# Side-chain changes in a minibinder against a peroxiredoxin

The site on this peroxiredoxin from Pseudomonadota poses a mixed chemical problem. A binder must cover a helical surface rich in small alanine and serine side chains while accommodating loops that present acidic groups, backbone hydrogen-bonding partners, a methionine and a tyrosine. All structures and effects on binding here are a prediction model's presumably reasonable guesses, not measurements.

Target sequence: MTEKYLVNSQYGTDDLEKATIAMIIASSAAAMDGETAMFLTSESVRLATKGGTDGLGVEGYPAIGDLLDSYRDNGGQLWVCPVCAAARGISADDLTDGAEIAGAARTIGFVNDGAKLLS

Starting sequence of the 87-residue binder: SEENLSQEEREALADEFLRELYADFSGLPPFKKVVEDEYEELKAAGVELLRQNPGKSRAEIRLTVKANVIFIVIKMAAARRRARAAQ

Here is the predicted structure of the unmutated complex.
């Protein structure tokens, strides 16, 4: 049985600890057998941009960029909210490799396919 | 604050924190397996983290050691997952 996990990530530089914890949760899920997607909203969309994690972290925690690199290397999907990206002037061309613009219909469909929400 | 831990004290603290992580992973078999298989390497990483962070409170060093060791475990478990998928 292959599990599906959906992680909502809402924080970026506005709350680096919460951003980091979301990345730890997502990276943990992606290390399991199954599929993991992260839905990035609000300030979190900036983390999916080229260079968007440069130098970001909280003392004592792993760096956000390192966690996100591990997440992608493990096949984790990065779904960037289109409304939030547009509000911030972020286009698909600004996104790091493996990230894509994907709206709530994508995330609801994933949940309907059996994904468990990890927050 | 502890200015200077002996090597024995570092090993005892790293062991304590690693046993806490192992218990925290009770519902996560791939992570438990990594801790079981790589215990001495993970403990050595914890000891080095303690050496690099003198003068920190016990709460601060618990956080530092556990958070960074968790990330090592994530990477090891992910590598094992990728190796299984390639078979």
């Amino acid at each position: 049985m292959t599990e599906k996990y959906l992680v909502n990530s809402q924080y970026g530089t506005d709350d680096l600890e919460k951003a980091t914890i979301a990345m730890i949760i997502a990276s943990s899920a992606a290390a399991m057998d199954g599929e993991t997607a992260m839905f990035l909203t609000s300030e979190s969309v900036r983390l999916a941009t080229k260079g968007g994690t440069d130098g970001l972290g909280v003392e004592g925690y792993p760096a956000i960029g390192d966690l996100l690199d591990s997440y992608r290397d493990n096949g984790g999907q990065l779904w960037v909210c289109p409304v939030c990206a547009a509000a911030r002037g972020i286009s698909a061309d600004d996104l790091t490799d493996g990230a894509e613009i994907a709206g709530a219909a994508r995330t609801i469909g994933f949940v309907n396919d059996g994904a468990k929400l990890l927050s | 604050s502890e200015e200077n831990l002996s090597q024995e004290e570092r090993e005892a603290l790293a062991d304590e924190f690693l046993r806490e992580l192992y218990a925290d992973f009770s519902g996560l078999p791939p992570f438990k397996k990594v801790v079981e298989d790589e215990y001495e390497e993970l403990k050595a990483a914890g000891v080095e983290l303690l050496r690099q962070n003198p003068g920190k409170s016990r709460a601060e060093i618990r956080l530092t050691v556990k958070a960074n060791v968790i990330f090592i475990v994530i990477k090891m478990a992910a590598a094992r997952r990728r190796a299984r998928a390639a078979q």

The binder's third helix supplies most of the interface, reaching from the target's E59–P62 loop to its M32–G34 loop. Binder residues L28, P30 and F31, in and beside helix 2, gather around target M32. Every change is in the binder, and each mutant is built from and compared with the best design so far, initially the starting sequence.

## 1. N68T + I74Y

In helix 3, N68 hydrogen-bonds to the backbone of target G60, and I74 rests against target S27 and S28. The pair gives a large predicted loss, with no reliable placement of the binder. Threonine may not reach the backbone, or tyrosine may crowd the serines.

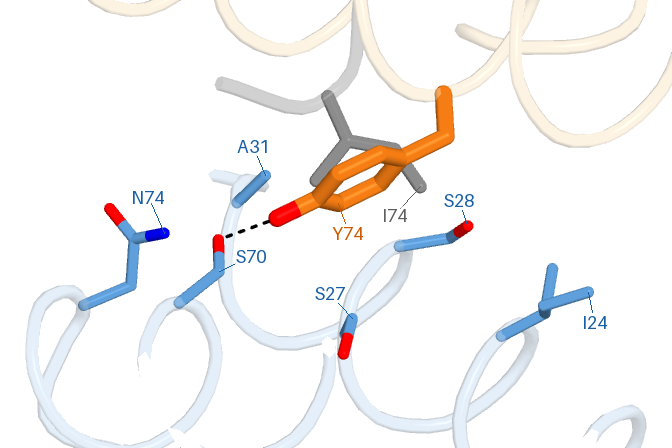
I74Y near target S27 and S28, with the old side chain gray, the new one orange and target residues blue. In every panel, a dashed line is a polar contact in that particular model; the text goes by what most predictions agree on, which may be fewer bonds.

## 2. F25V + R81K

F25, in helix 1, has no stable target contact. R81, in helix 3, hydrogen-bonds to the target backbone at A30, M32 and N74 and lies against M32 and D33. Predicted affinity is higher, and both changes are carried forward. K81 bonds to the backbone of target A30, M32 and G34 and still leans on M32. Its compact ammonium group may suit this turn, although V25 could contribute indirectly.

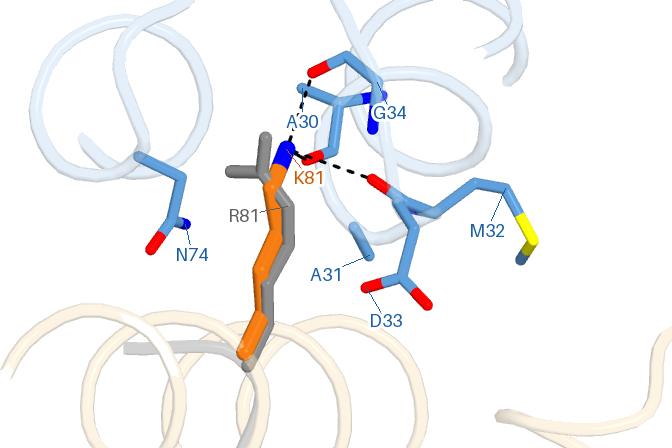
R81K beside target A30, M32, G34 and N74.

## 3. P30F + A67M

P30 contacts target M32, while A67, in helix 3, meets target Y61. The changes are expected to hurt considerably. F30 only grazes target A31 and M32, and M67 stays against Y61. Binder A78 and K81 lose their respective contacts with target N74 and G34, suggesting that the larger residues shift the fit.

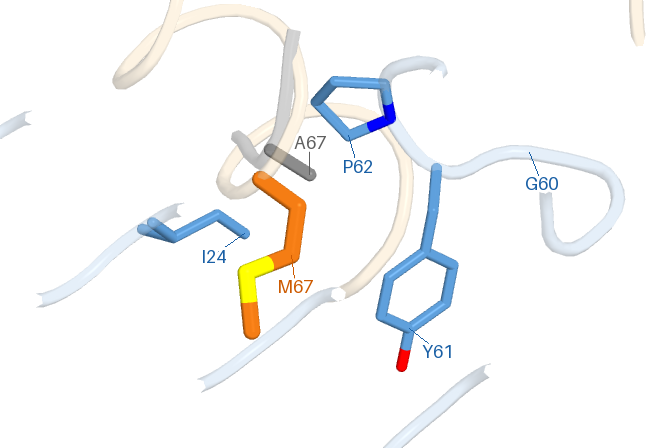
A67M near target I24 and Y61.

## 4. R62E + F71L

In helix 3, R62 has no consistent target partner, whereas F71 nestles among target P62, D66, L67 and S70. This mutant is far inferior by the score. L71 retains only P62, so leucine probably cannot span the patch that the ring covers. The charge reversal may also matter.

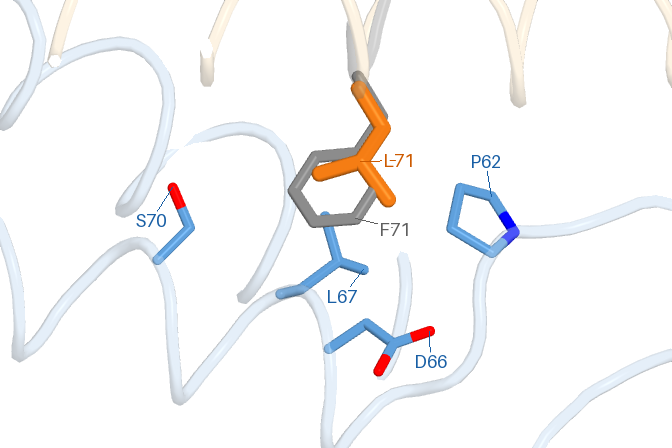
F71L among target P62, D66, L67 and S70.

## 5. T64N + K81Q

T64, in helix 3, brushes target G60, and K81 bonds to the backbone around target M32. Predicted affinity is much lower, and the binding arrangement becomes uncertain. Neutral glutamine may hold the backbone carbonyls less well than lysine, but its effect cannot be separated from that of T64N.

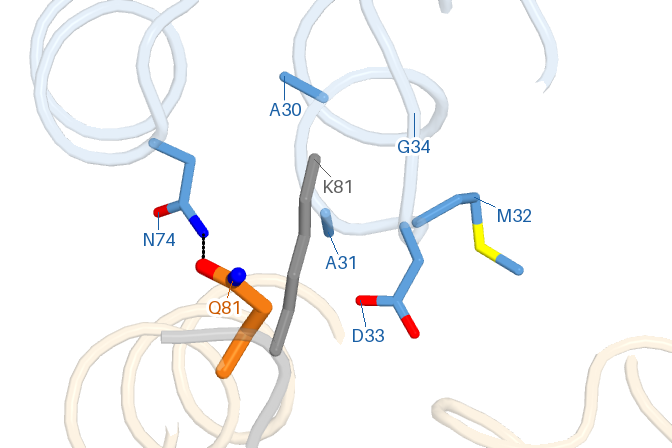
K81Q beside target A30, M32 and G34.

## 6. K56R + T64Q

The binder's loop residue K56 forms a salt bridge with target E59, and T64 lightly touches target G60. A large predicted loss follows. Although arginine preserves the charge, no dependable complex emerges, leaving no contacts to explain the result.

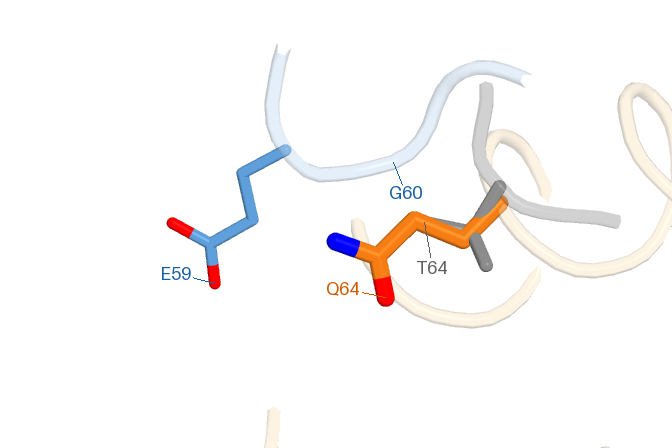
T64Q near target E59 and G60.

## 7. K56V + I74V

K56 pairs with target E59, and I74 covers target S27 and S28. The valines are expected to hurt greatly, and the model cannot place the binder with confidence. Removing the charge and shortening the packing side chain could each contribute.

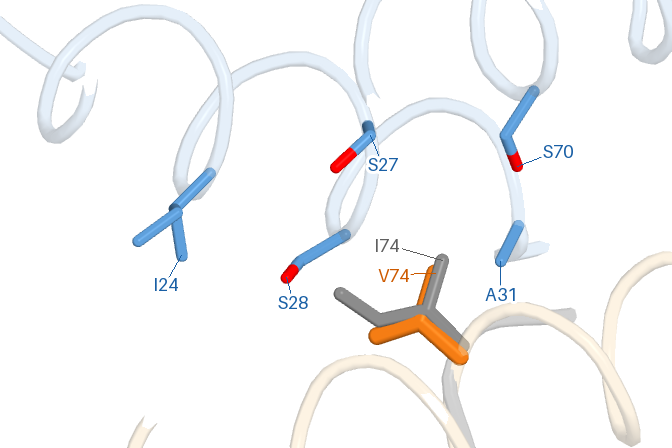
I74V facing target S27 and S28.

## 8. T64G + F71V

T64 skims target G60, while F71 spans the patch between target P62 and S70. Predicted affinity falls sharply, with no well-defined complex. Valine is probably too small to replace the ring, and glycine may loosen the helix.

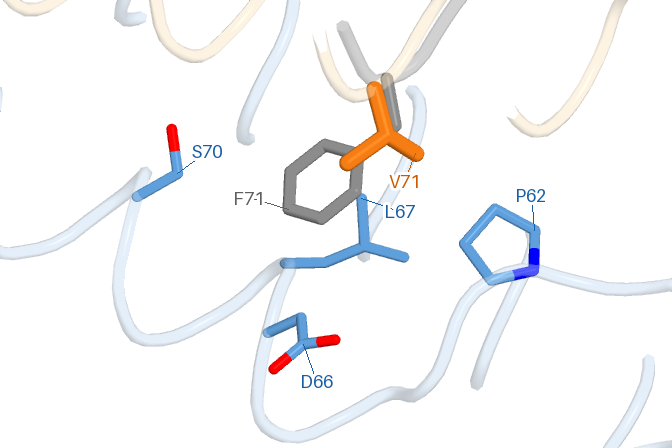
F71V near target P62, D66, L67 and S70.

## 9. Y22K + R58Y

Neither Y22 in helix 1 nor R58 in helix 3 contacts the target consistently. By the score, the mutant is markedly inferior. The new residues also lack stable target contacts, while binder T64 settles against target G60 and binder R82 loses its hydrogen bond to target N74. These small shifts hardly explain the outcome, which may reflect the binder's own fold.

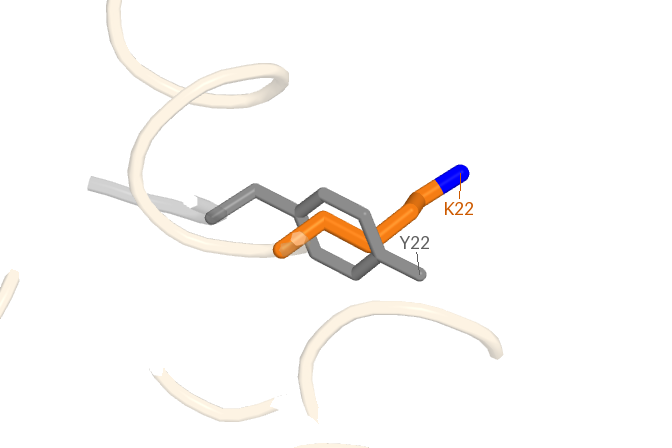
Y22K, with no target residue close enough to draw.

## 10. T64I + A78G

T64 grazes target G60, and A78, further along helix 3, sits against target A31 and N74. Predicted affinity is essentially unchanged, and the pair is not kept. I64 contacts G60 more fully, G78 barely reaches its neighbours, and binder K81 gains a bond to the target's N74 backbone. Gains and losses may cancel.

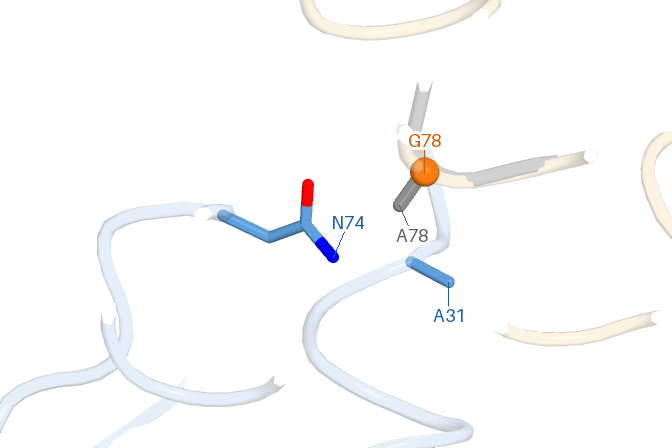
A78G beside target A31 and N74.

## 11. N68F + R84H

In the best design so far, N68 bonds to target G60 and also touches P62. R84, late in helix 3, forms a salt bridge with target D33. The predicted loss is large, and the docking is unreliable. Phenylalanine cannot supply the side-chain hydrogen bond, and mostly neutral histidine probably weakens the ion pair.

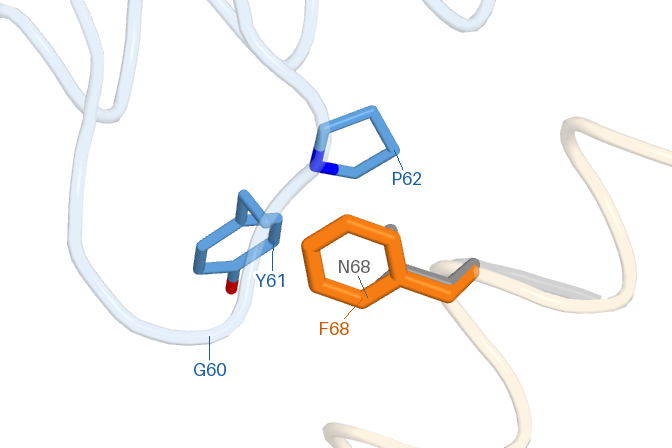
N68F at target G60, Y61 and P62.

## 12. N68L + A77I

N68 engages target G60 and P62, while A77, in helix 3, just reaches target A31. Predicted affinity is far lower. L68 has no stable target contact, and binder K56 and L63 release target E59 and Y61. I77 presses on target A31 as nearby contacts rearrange, suggesting that the helix tips away from the G60 loop.

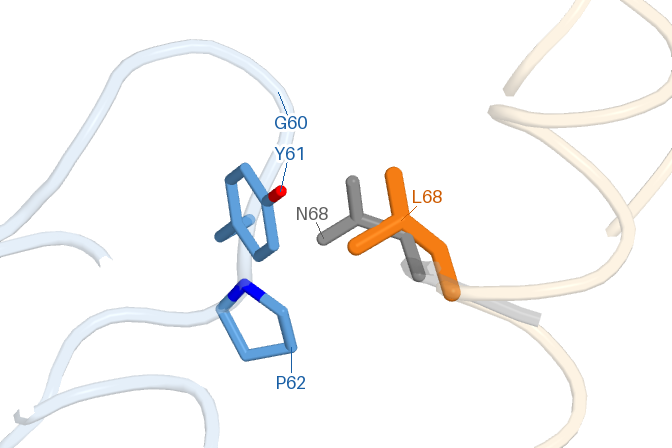
N68L at target G60, Y61 and P62.

## 13. N68I + I74Y

N68 bonds to the target's G60 backbone, and I74 lies over target S27 and S28. This combination is expected to hurt severely and yields no trustworthy complex. As in mutant 1, a missing amide, excess bulk or both may be responsible.

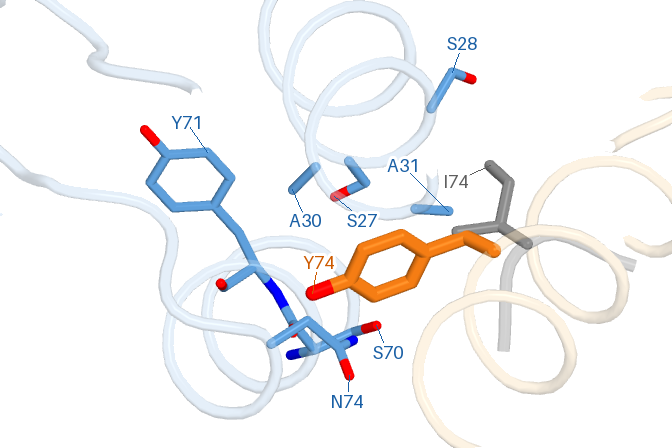
I74Y, with the mutant laid onto the earlier design's pose, near target S27, S28 and Y71.

## 14. F31S + I74V

F31 contacts target S28, A31 and M32, and I74 covers target S27 and S28. The result is a large predicted loss, with the binder's position unresolved. Both changes remove nonpolar surface, probably leaving this target helix poorly covered.

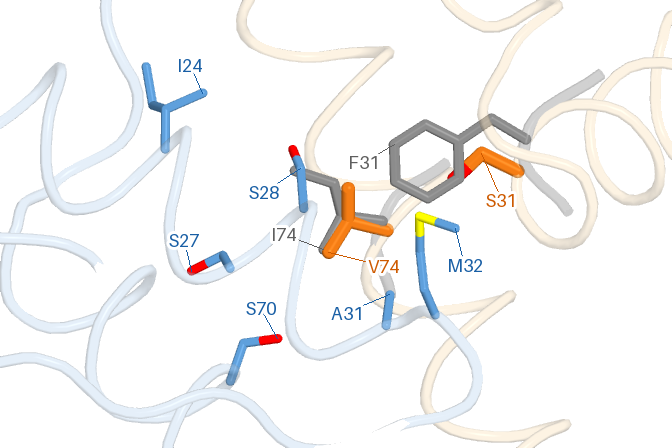
I74V and F31S around target S27, S28, A31 and M32.

## 15. I61L + A78G

I61, in helix 3, has no regular target partner, and A78 meets target A31 and N74. The mutant is superior by the score and becomes the best design so far. L61 likewise lacks a partner, G78 only brushes A31 and N74, and binder R82 gains packing against target D73. Because A78G also appears in the neutral mutant 10, the gain may depend on I61L, though neither change is tested alone.

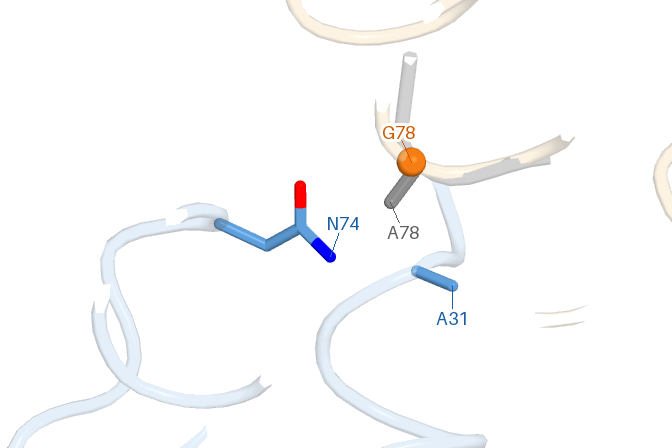
A78G near target A31 and N74.

## 16. N68G + A79T

N68 hydrogen-bonds to target G60, and A79, in helix 3, has marginal contact with target N74. Predicted affinity drops steeply. Neither replacement keeps a stable target contact. The lost hydrogen bond is a plausible cause, perhaps compounded by residues that favor a helix less.

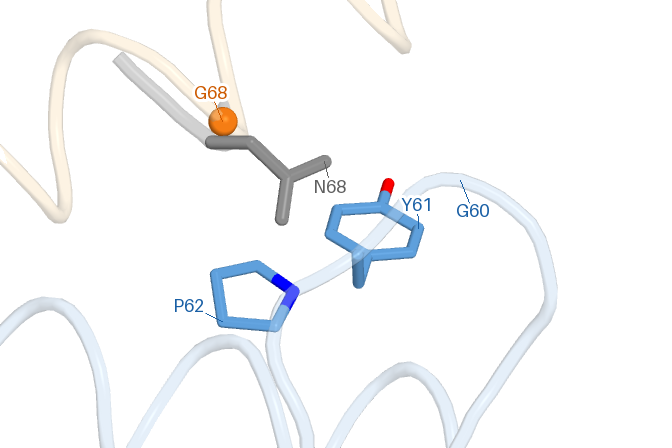
N68G beside target G60, Y61 and P62.

## 17. A67F + A77K

A67 now only skims target G60, Y61 and P62, as A77 does target A31. The changes are expected to hurt. F67 reaches target I24 and Y61, while K77 bonds to the target's A31 backbone and pairs with D33. Among other shifts, binder L28 loses target M32, and K81 exchanges target G34 for N74. The added contacts may come at the expense of the existing fit.

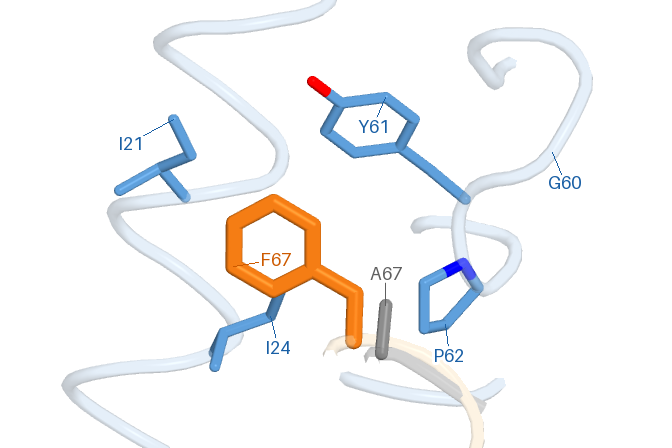
A67F near target I21, I24 and Y61.

## 18. A67I + R82Y

A67 lightly contacts the target's G60–P62 stretch, and R82, in helix 3, lies against target D73 and hydrogen-bonds to N74. Predicted affinity is lower. I67 meets target I24, Y61 and P62, while Y82 rests on target D73 and N74 and bonds to the N74 and G75 backbone. These contacts do not explain the loss, although removing a positive charge near D73 may contribute.

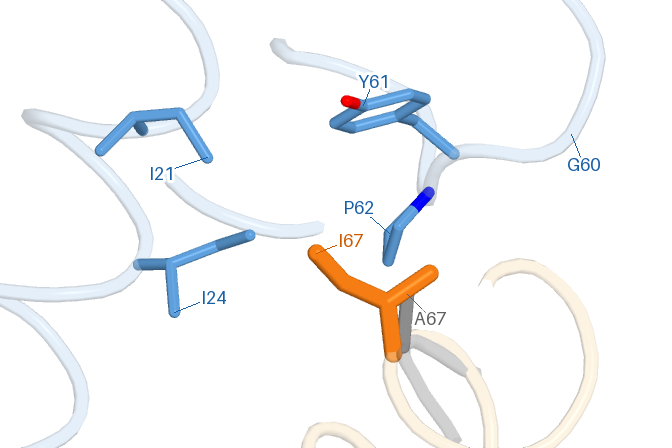
A67I near target I24, Y61 and P62.

## The resulting design and what the target favors

The best design overall is mutant 15, which carries F25V + I61L + A78G + R81K. It has a confidently modelled interface and a large predicted gain over the start.

Final sequence: SEENLSQEEREALADEFLRELYADVSGLPPFKKVVEDEYEELKAAGVELLRQNPGKSRAELRLTVKANVIFIVIKMAGARKRARAAQ

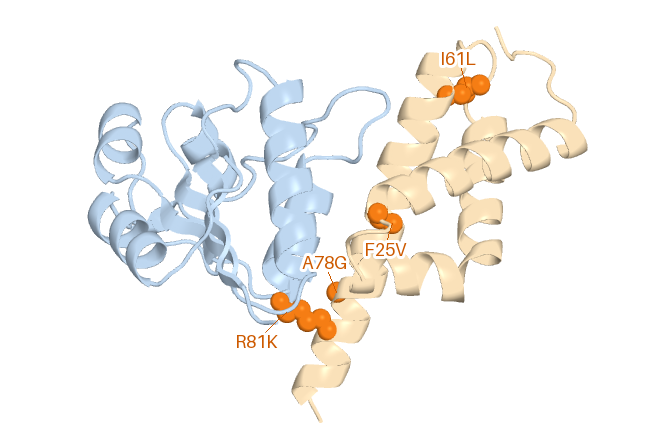
The whole final complex, with the target pale blue, the binder pale orange and side chains that differ from the start as orange spheres.

The predictions favor a nonpolar centre of well-matched size. Binder F71 supplies an aromatic ring for target P62, D66, L67 and S70, and I74 supplies a branched chain for target S27 and S28. Binder L28, P30 and F31 surround target M32, while L63 covers target Y61.

Around this centre, they favor precisely placed polar groups: an amide at binder position 68 for the target's G60 backbone, lysine at 81 for the backbone around target M32, and positive side chains at 56, 82 and 84 beside target E59, D73 and D33. Small residues suit binder positions 67 and 78.

They disfavor replacing binder N68, shrinking F31 or F71, resizing I74 and enlarging A67, even where enlargement adds contacts. Positions away from the interface also warrant care. Since the changes all come in pairs, each single-position preference remains an inference.